Client: My target is DNA-directed RNA polymerase subunit omega from Planctomycetota: MNYKSLDTLINQVGGPLRLTTLIISRARQLTKKAEPYIETEIDDPVEIAFAELMQNKIMLNDEEKK

My starting antibody Fv is: VH: QVQLVQSGAEVKKPGSSVKVSCKASGGTYSNLAISWVRQAPGQGLEWMGWIILKRGTTNYAQKFQGRVIITADESSNTAYMELNSLKSEDTAVYYCAKMEQKAIDSFIVIFEPLLDIWGQGTMVTVSS VL: DIVLTQTPLSLPVSLGDQASISCRSSQSVVKYAGDPLLHWYLQKPGQSPKLLIYKASNRASGVPDRFSGSGSGTDFTLKISRVEAEDLGVYFCSQDDEYNRQTFGAGTKLELK

Predicted complex (target, then binder):
Amino acid sequence: MNYKSLDTLINQVGGPLRLTTLIISRARQLTKKAEPYIETEIDDPVEIAFAELMQNKIMLNDEEKK
Amino acid sequence: QVQLVQSGAEVKKPGSSVKVSCKASGGTYSNLAISWVRQAPGQGLEWMGWIILKRGTTNYAQKFQGRVIITADESSNTAYMELNSLKSEDTAVYYCAKMEQKAIDSFIVIFEPLLDIWGQGTMVTVSS
Amino acid sequence: DIVLTQTPLSLPVSLGDQASISCRSSQSVVKYAGDPLLHWYLQKPGQSPKLLIYKASNRASGVPDRFSGSGSGTDFTLKISRVEAEDLGVYFCSQDDEYNRQTFGAGTKLELK
């Protein structure tokens, strides 16, 4: 797992707890065989979730920002 | 219904800069993202870059890297595109367009750069 | 950089004709969940572009079923089964890469003979 841009990802998502929620929720979906939103040979669900975020494919659903 | 309204036409001299605004109004937004595309007279479409307003995340086309600055004011749902060191070949209509977002569940939104809502365009003319 | 090559650049038609527009990518178009990220826009004279077909074959809201898209890999096609006057204009294909960077084809002008 590459963590070089962790601070960047925390800022992108809006906080460390928000990042944790996003990654865990997405990794759980991928573990249940959800299809990745990146083309990858990576098998690890957590690494896939980070890659999806790094490529701006996913973000946390922020329904309260209406 | 979301609408994008852009600032008015501008006439600029070579070497100067232009800053075009794009305000989203109407409808309800979460995670607004705006793409900028230009079209020289009689020519095709050319992507310049996009911004996700909430966190200011940007991505620029390589051709414009170093000359374009895309910014946002989330509080007013407004994106800005600034193009520096203008040349006559920068004469074009500059469009903003809203990028599509889709919630896949209660926690995760996917980001799809489909441009389904376009602003009216802003003519920028660069002449001496 | 990826290049999208549209053919033909100009397509003269009579109303009622079938029209076919090709978009060829210099590299295989990225797919997500089985869907190629290749889209078609129509720009009518004096208007902003409008989304017509997304992910190769899906019609955008309000687009008549006489429009259809197909293709995979590097070769994509937009077809109009019976051209109407409102269909005239310039058609652009576009693709998104793995970082959501966009590329447009040069356009195909659909015009009356």

How does it sit?

Consultant: The structures are predictions, and every outcome comes from comparing computed interfaces rather than from measurement. With each chain numbered sequentially, heavy-chain F107, V109 and F111 in CDR-H3 pair backbones with target N61, M59 and K57. Heavy-chain I108 rests against a target helix, while light-chain loops surround target Y37 and K57.

Client: Take heavy-chain F111->I with light-chain Y32->R and N100->G. All three originals hydrogen-bond to target K57. Is this candidate predicted to bind worse?

Consultant: Yes, worse, so the start remains the parent. No reliable pose emerges to show which edit is responsible.

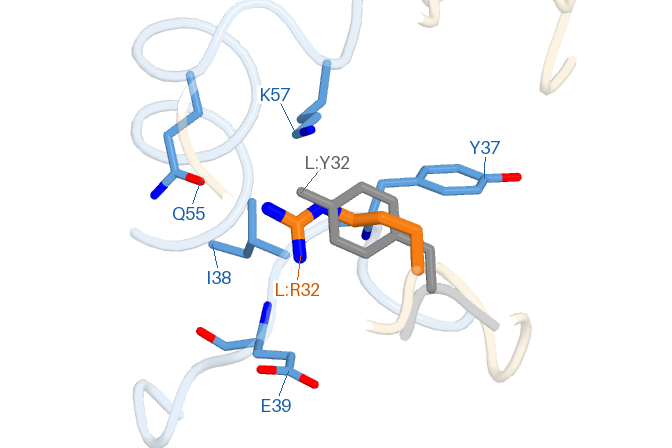
Light-chain Y32->R is overlaid on the parent's pose near target Y37 and K57, with the old side chain gray, the new orange and target residues blue. Throughout, dashed lines are the polar contacts of just the one model drawn; only those that persist from model to model count as bonds in the text.

Client: Would heavy-chain T57->V with light-chain Y32->H be better? The threonine grazes target Q12; the tyrosine contacts target Y37, I38 and K57.

Consultant: Probably, yes; this becomes the parent. Valine packs against target Q12, while histidine keeps the K57 bond and adds one to Y37's backbone. Either could help.

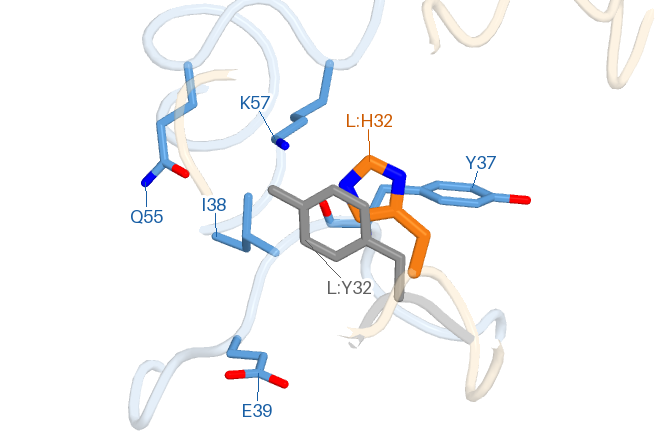
Light-chain Y32->H appears beside target Y37 and K57.

Client: Heavy-chain R55 touches target Q12 and G14; heavy-chain D105 hydrogen-bonds to target Q29 and N61. Does R55->T with D105->R improve binding?

Consultant: No, predicted binding worsens. Without a dependable pose, the cause stays unclear.

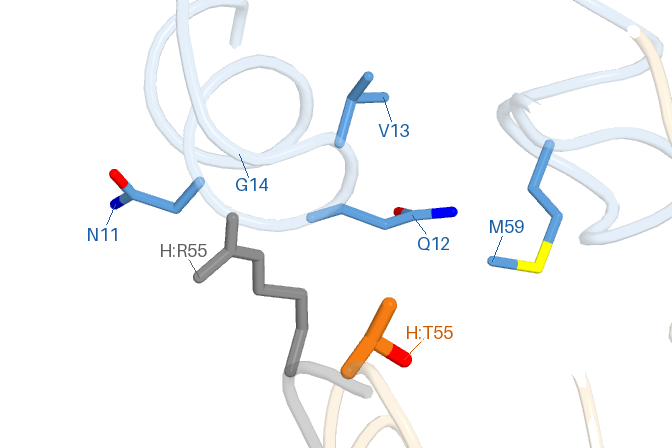
Heavy-chain R55->T appears beside target Q12 and G14.

Client: Is binding enhanced by heavy-chain S106->N, F107->Y and I108->L? The serine grazes target N61; the others lie against the helix around target S25.

Consultant: No, it is predicted to be essentially unaltered. Tyrosine loses target S25 and leucine loses I58, but backbone pairing survives, perhaps cushioning these conservative edits.

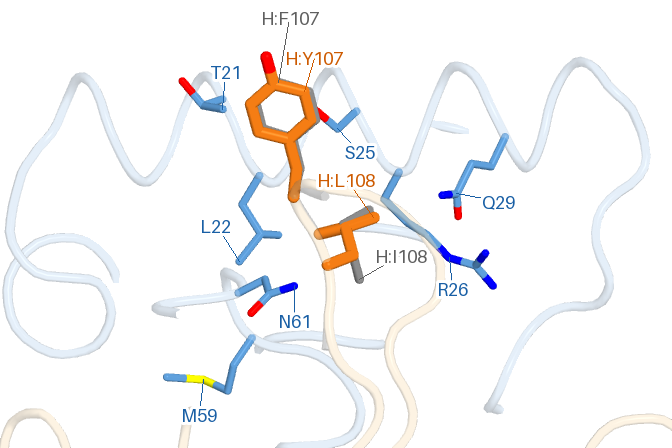
Heavy-chain I108->L and F107->Y appear with target T21, L22, S25 and R26.

Client: Heavy-chain F111 holds target K57 through its backbone. Would I regret ordering F111->S?

Consultant: Not really; expected binding is unchanged. Serine keeps that bond, which apparently needs no ring.

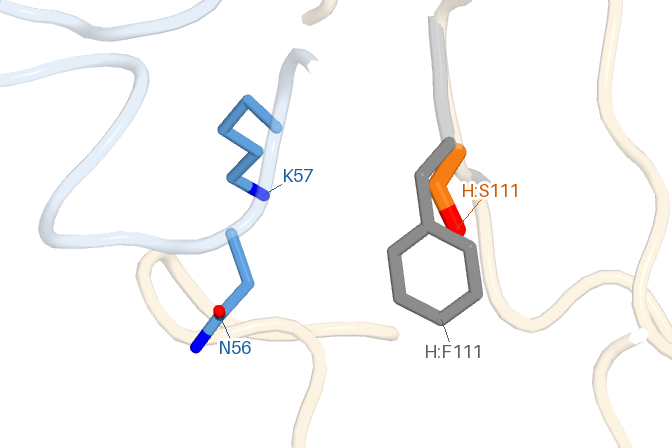
Heavy-chain F111->S appears beside target N56 and K57.

Client: Is heavy-chain I108->V with F111->E worse than the parent? The isoleucine contacts target L22, S25, R26 and I58; the phenylalanine pairs with K57.

Consultant: No, they're comparable in the predictions. Those contacts persist, and glutamate reaches target M59 without evident net benefit.

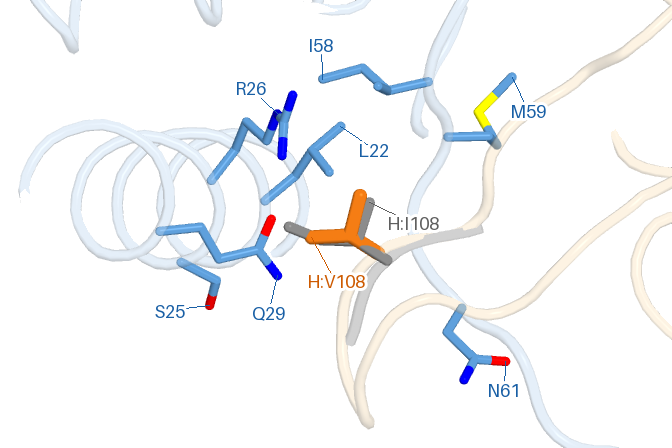
Heavy-chain I108->V appears among target L22, R26 and I58.

Client: Would heavy-chain N31->H and I108->V with light-chain N100->G help? N31 skims target L60 through D62, I108 meets the helix, and N100 hydrogen-bonds to target N56 and K57.

Consultant: Probably not; it looks unchanged. Histidine bonds to the target backbone at L60 and D62, while glycine gives up the asparagine's bonds. Gains and losses may cancel.

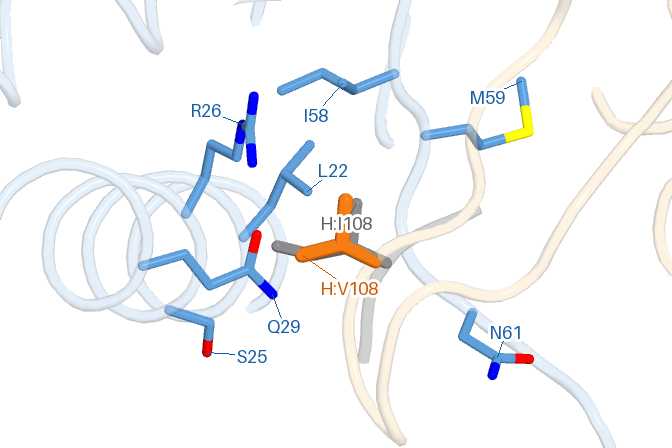
Heavy-chain I108->V is shown with target L22, S25 and R26.

Client: In CDR-H2, heavy-chain K54 grazes target D62, and heavy-chain R55 contacts target Q12 and G14. Does K54->D with R55->K improve binding?

Consultant: No, the modelled effect is roughly neutral. The new lysine forms a salt bridge with target D62, but the aspartate brings like charge nearby, possibly offsetting it.

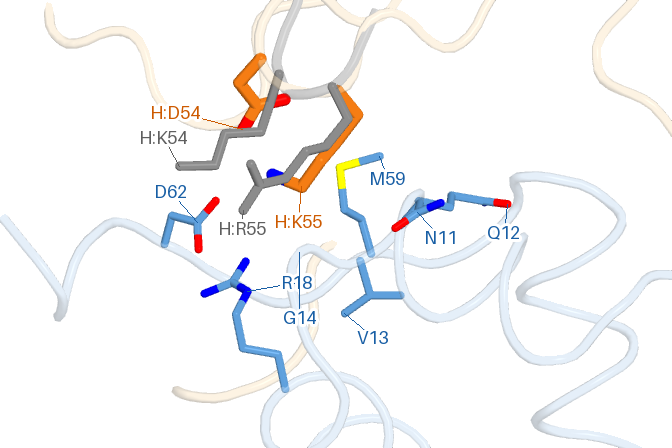
Heavy-chain K54->D and R55->K appear with target R18 and D62.

Client: Back at the backbone pairing with target K57, does heavy-chain F111->Y enhance binding?

Consultant: Yes, predicted binding is enhanced, and the edit is kept. Tyrosine retains the pairing and packs against target M59. Glutamate reaches M59 too, so the aromatic ring may fit there better.

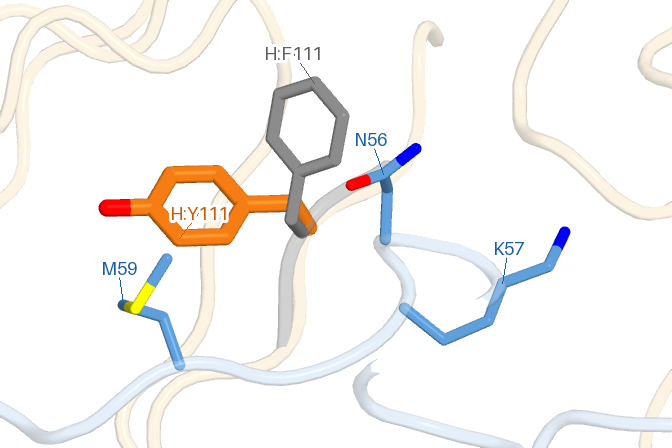
Heavy-chain F111->Y appears beside target K57 and M59.

Client: Would I regret heavy-chain R55->Y and F107->N with light-chain K31->L? The originals touch target Q12 and G14, T21 and S25, and E39, respectively.

Consultant: Probably; computed binding gets worse. Asparagine hydrogen-bonds to target S25 but leaves T21, while the other two positions keep their contacts. Losing the phenylalanine's packing is a plausible cause, though not isolated.

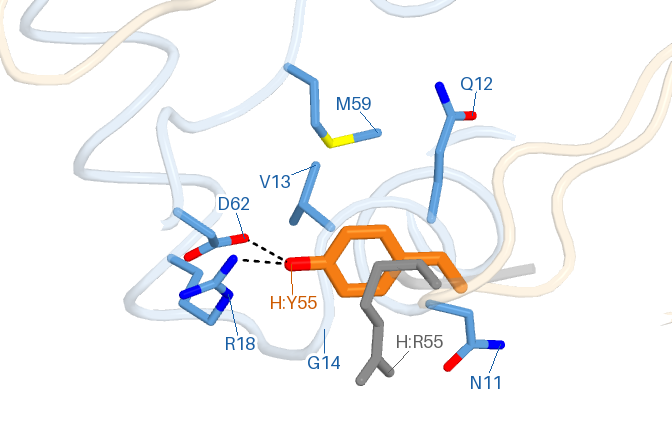
Heavy-chain R55->Y appears beside target Q12, V13 and G14.

Client: Is heavy-chain K102->R and I110->V with light-chain K31->L worse? K102 has no stable contact, I110 touches target Y37 and I58, and K31's backbone bonds to target E39.

Consultant: No, it's predicted to bind better, and all three carry forward. Arginine brushes target Y37, valine retains Y37, and leucine adds packing against E39. That packing may help, but the credit cannot be divided.

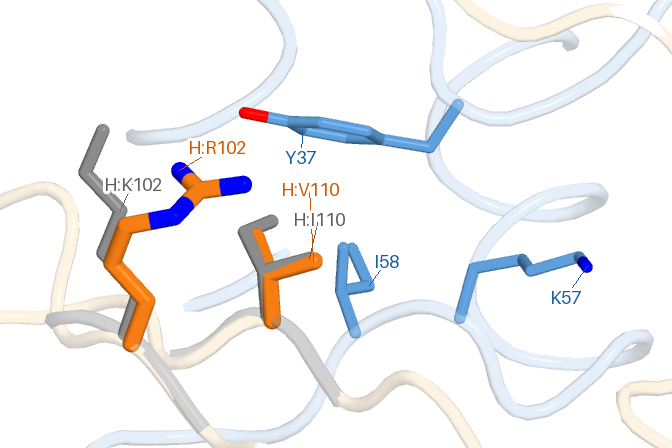
Heavy-chain I110->V and K102->R appear with target Y37 and I58.

Client: Would heavy-chain F107->M with light-chain E98->K be better? The ring rests on target T21 and S25; the glutamate grazes target Q55 and K57.

Consultant: Probably not; it looks worse. Contacts hardly change and don't explain it, though methionine is more flexible and lysine brings positive charge near target K57.

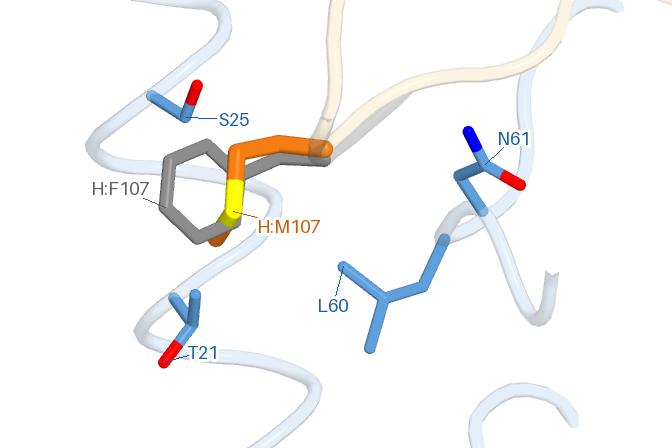
Heavy-chain F107->M appears beside target T21 and S25.

Client: Do heavy-chain S106->G and V109->L with light-chain L37->F improve binding? V109 pairs with and packs against target M59; the others skim target N61 and K57.

Consultant: No, predicted binding is far worse. The new leucine's packing shifts to target N61, and neighbouring loop residues lose an N61 bond and T21 contact. Added flexibility or bulk may unsettle CDR-H3.

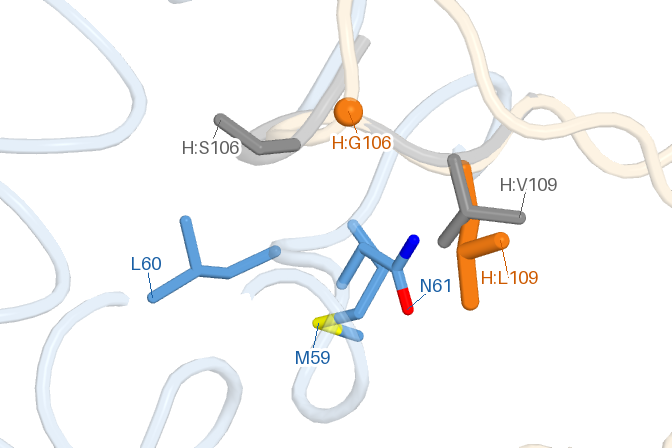
Heavy-chain V109->L and S106->G appear with target M59 and N61.

Client: Is binding enhanced by heavy-chain D105->L with light-chain V30->R? The aspartate bonds to target Q29 and N61; the valine scarcely reaches target E39.

Consultant: No, it is greatly diminished in the prediction, despite a new salt bridge to target E39. Leucine touches Q29 but loses both hydrogen bonds, which may anchor the loop.

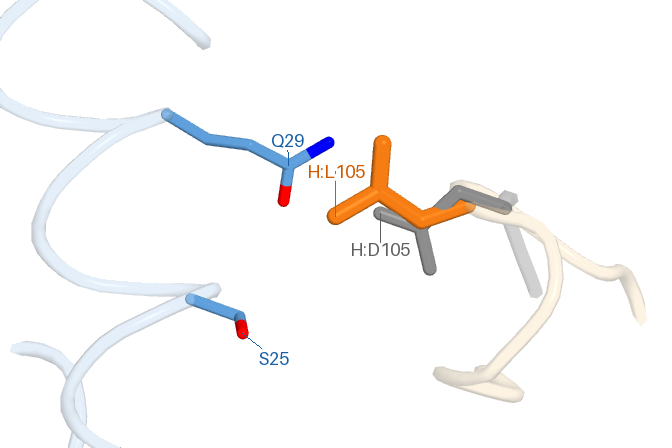
Heavy-chain D105->L appears beside target S25 and Q29.

Client: Heavy-chain I108 now contacts target S25, R26 and I58. Would I regret I108->V alone?

Consultant: No, predicted binding improves, making this the parent. Valine adds target L22, and heavy-chain I104 meets target Q29, suggesting snugger seating. In the earlier neutral candidates, companion edits or a different parent may mask this benefit.

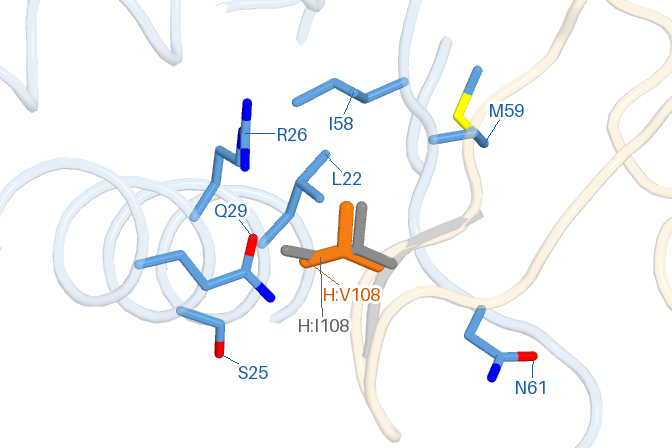
Heavy-chain I108->V appears among target L22, S25, R26 and I58.

Client: Is heavy-chain S30->G with light-chain D96->G worse? The serine hydrogen-bonds to target E63; the aspartate has no lasting target contact.

Consultant: No, it's predicted to be better, and both are kept. Neither glycine adds a firm contact, so the reason is uncertain. Heavy-chain N31 now bonds to target L60's backbone, perhaps through greater loop freedom.

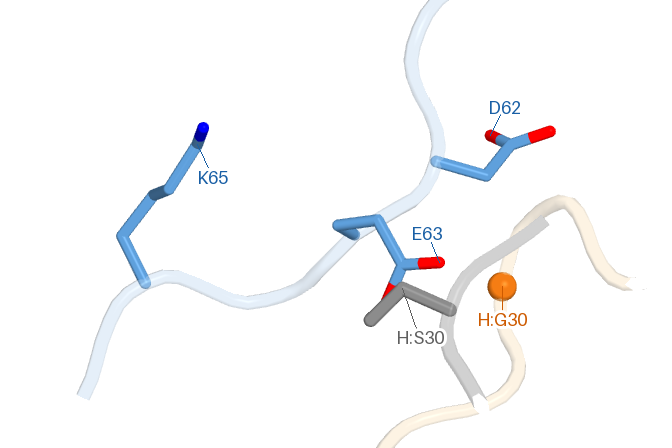
Heavy-chain S30->G appears beside target D62 and E63.

Client: Which design is best overall?

Consultant: That candidate, with a confidently modelled interface and far better predicted binding than the start: VH: QVQLVQSGAEVKKPGSSVKVSCKASGGTYGNLAISWVRQAPGQGLEWMGWIILKRGVTNYAQKFQGRVIITADESSNTAYMELNSLKSEDTAVYYCAKMEQRAIDSFVVVYEPLLDIWGQGTMVTVSS VL: DIVLTQTPLSLPVSLGDQASISCRSSQSVVLHAGDPLLHWYLQKPGQSPKLLIYKASNRASGVPDRFSGSGSGTDFTLKISRVEAEDLGVYFCSQGDEYNRQTFGAGTKLELK

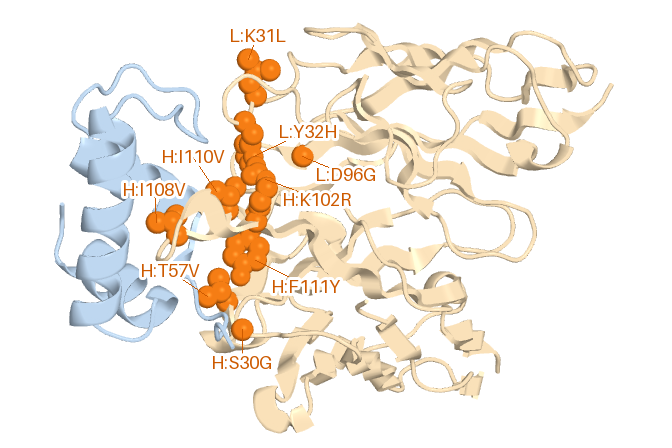
The final complex shows the target pale blue, the binder pale orange and side chains differing from the start as orange spheres.

Client: What does this target want?

Consultant: The predictions favor backbone pairing from heavy-chain 107, 109 and 111 to target N61, M59 and K57. The clearest side-chain preferences, each isolated, are heavy-chain V108, compact against the helix, and Y111, aromatic against target M59.

Grouped edits more tentatively favor aromatic F107, hydrogen-bonding D105 and valines at 57, 109 and 110 in the heavy chain. They also support light-chain L31 against target E39, light-chain H32 bonding to target K57, and glycines at heavy-chain 30 and light-chain 96.

The predictions caution against leucine or arginine at heavy-chain 105, nonaromatic replacements at 107, and combining a looser 106 with a bulkier 109, though each of these appears only alongside other edits.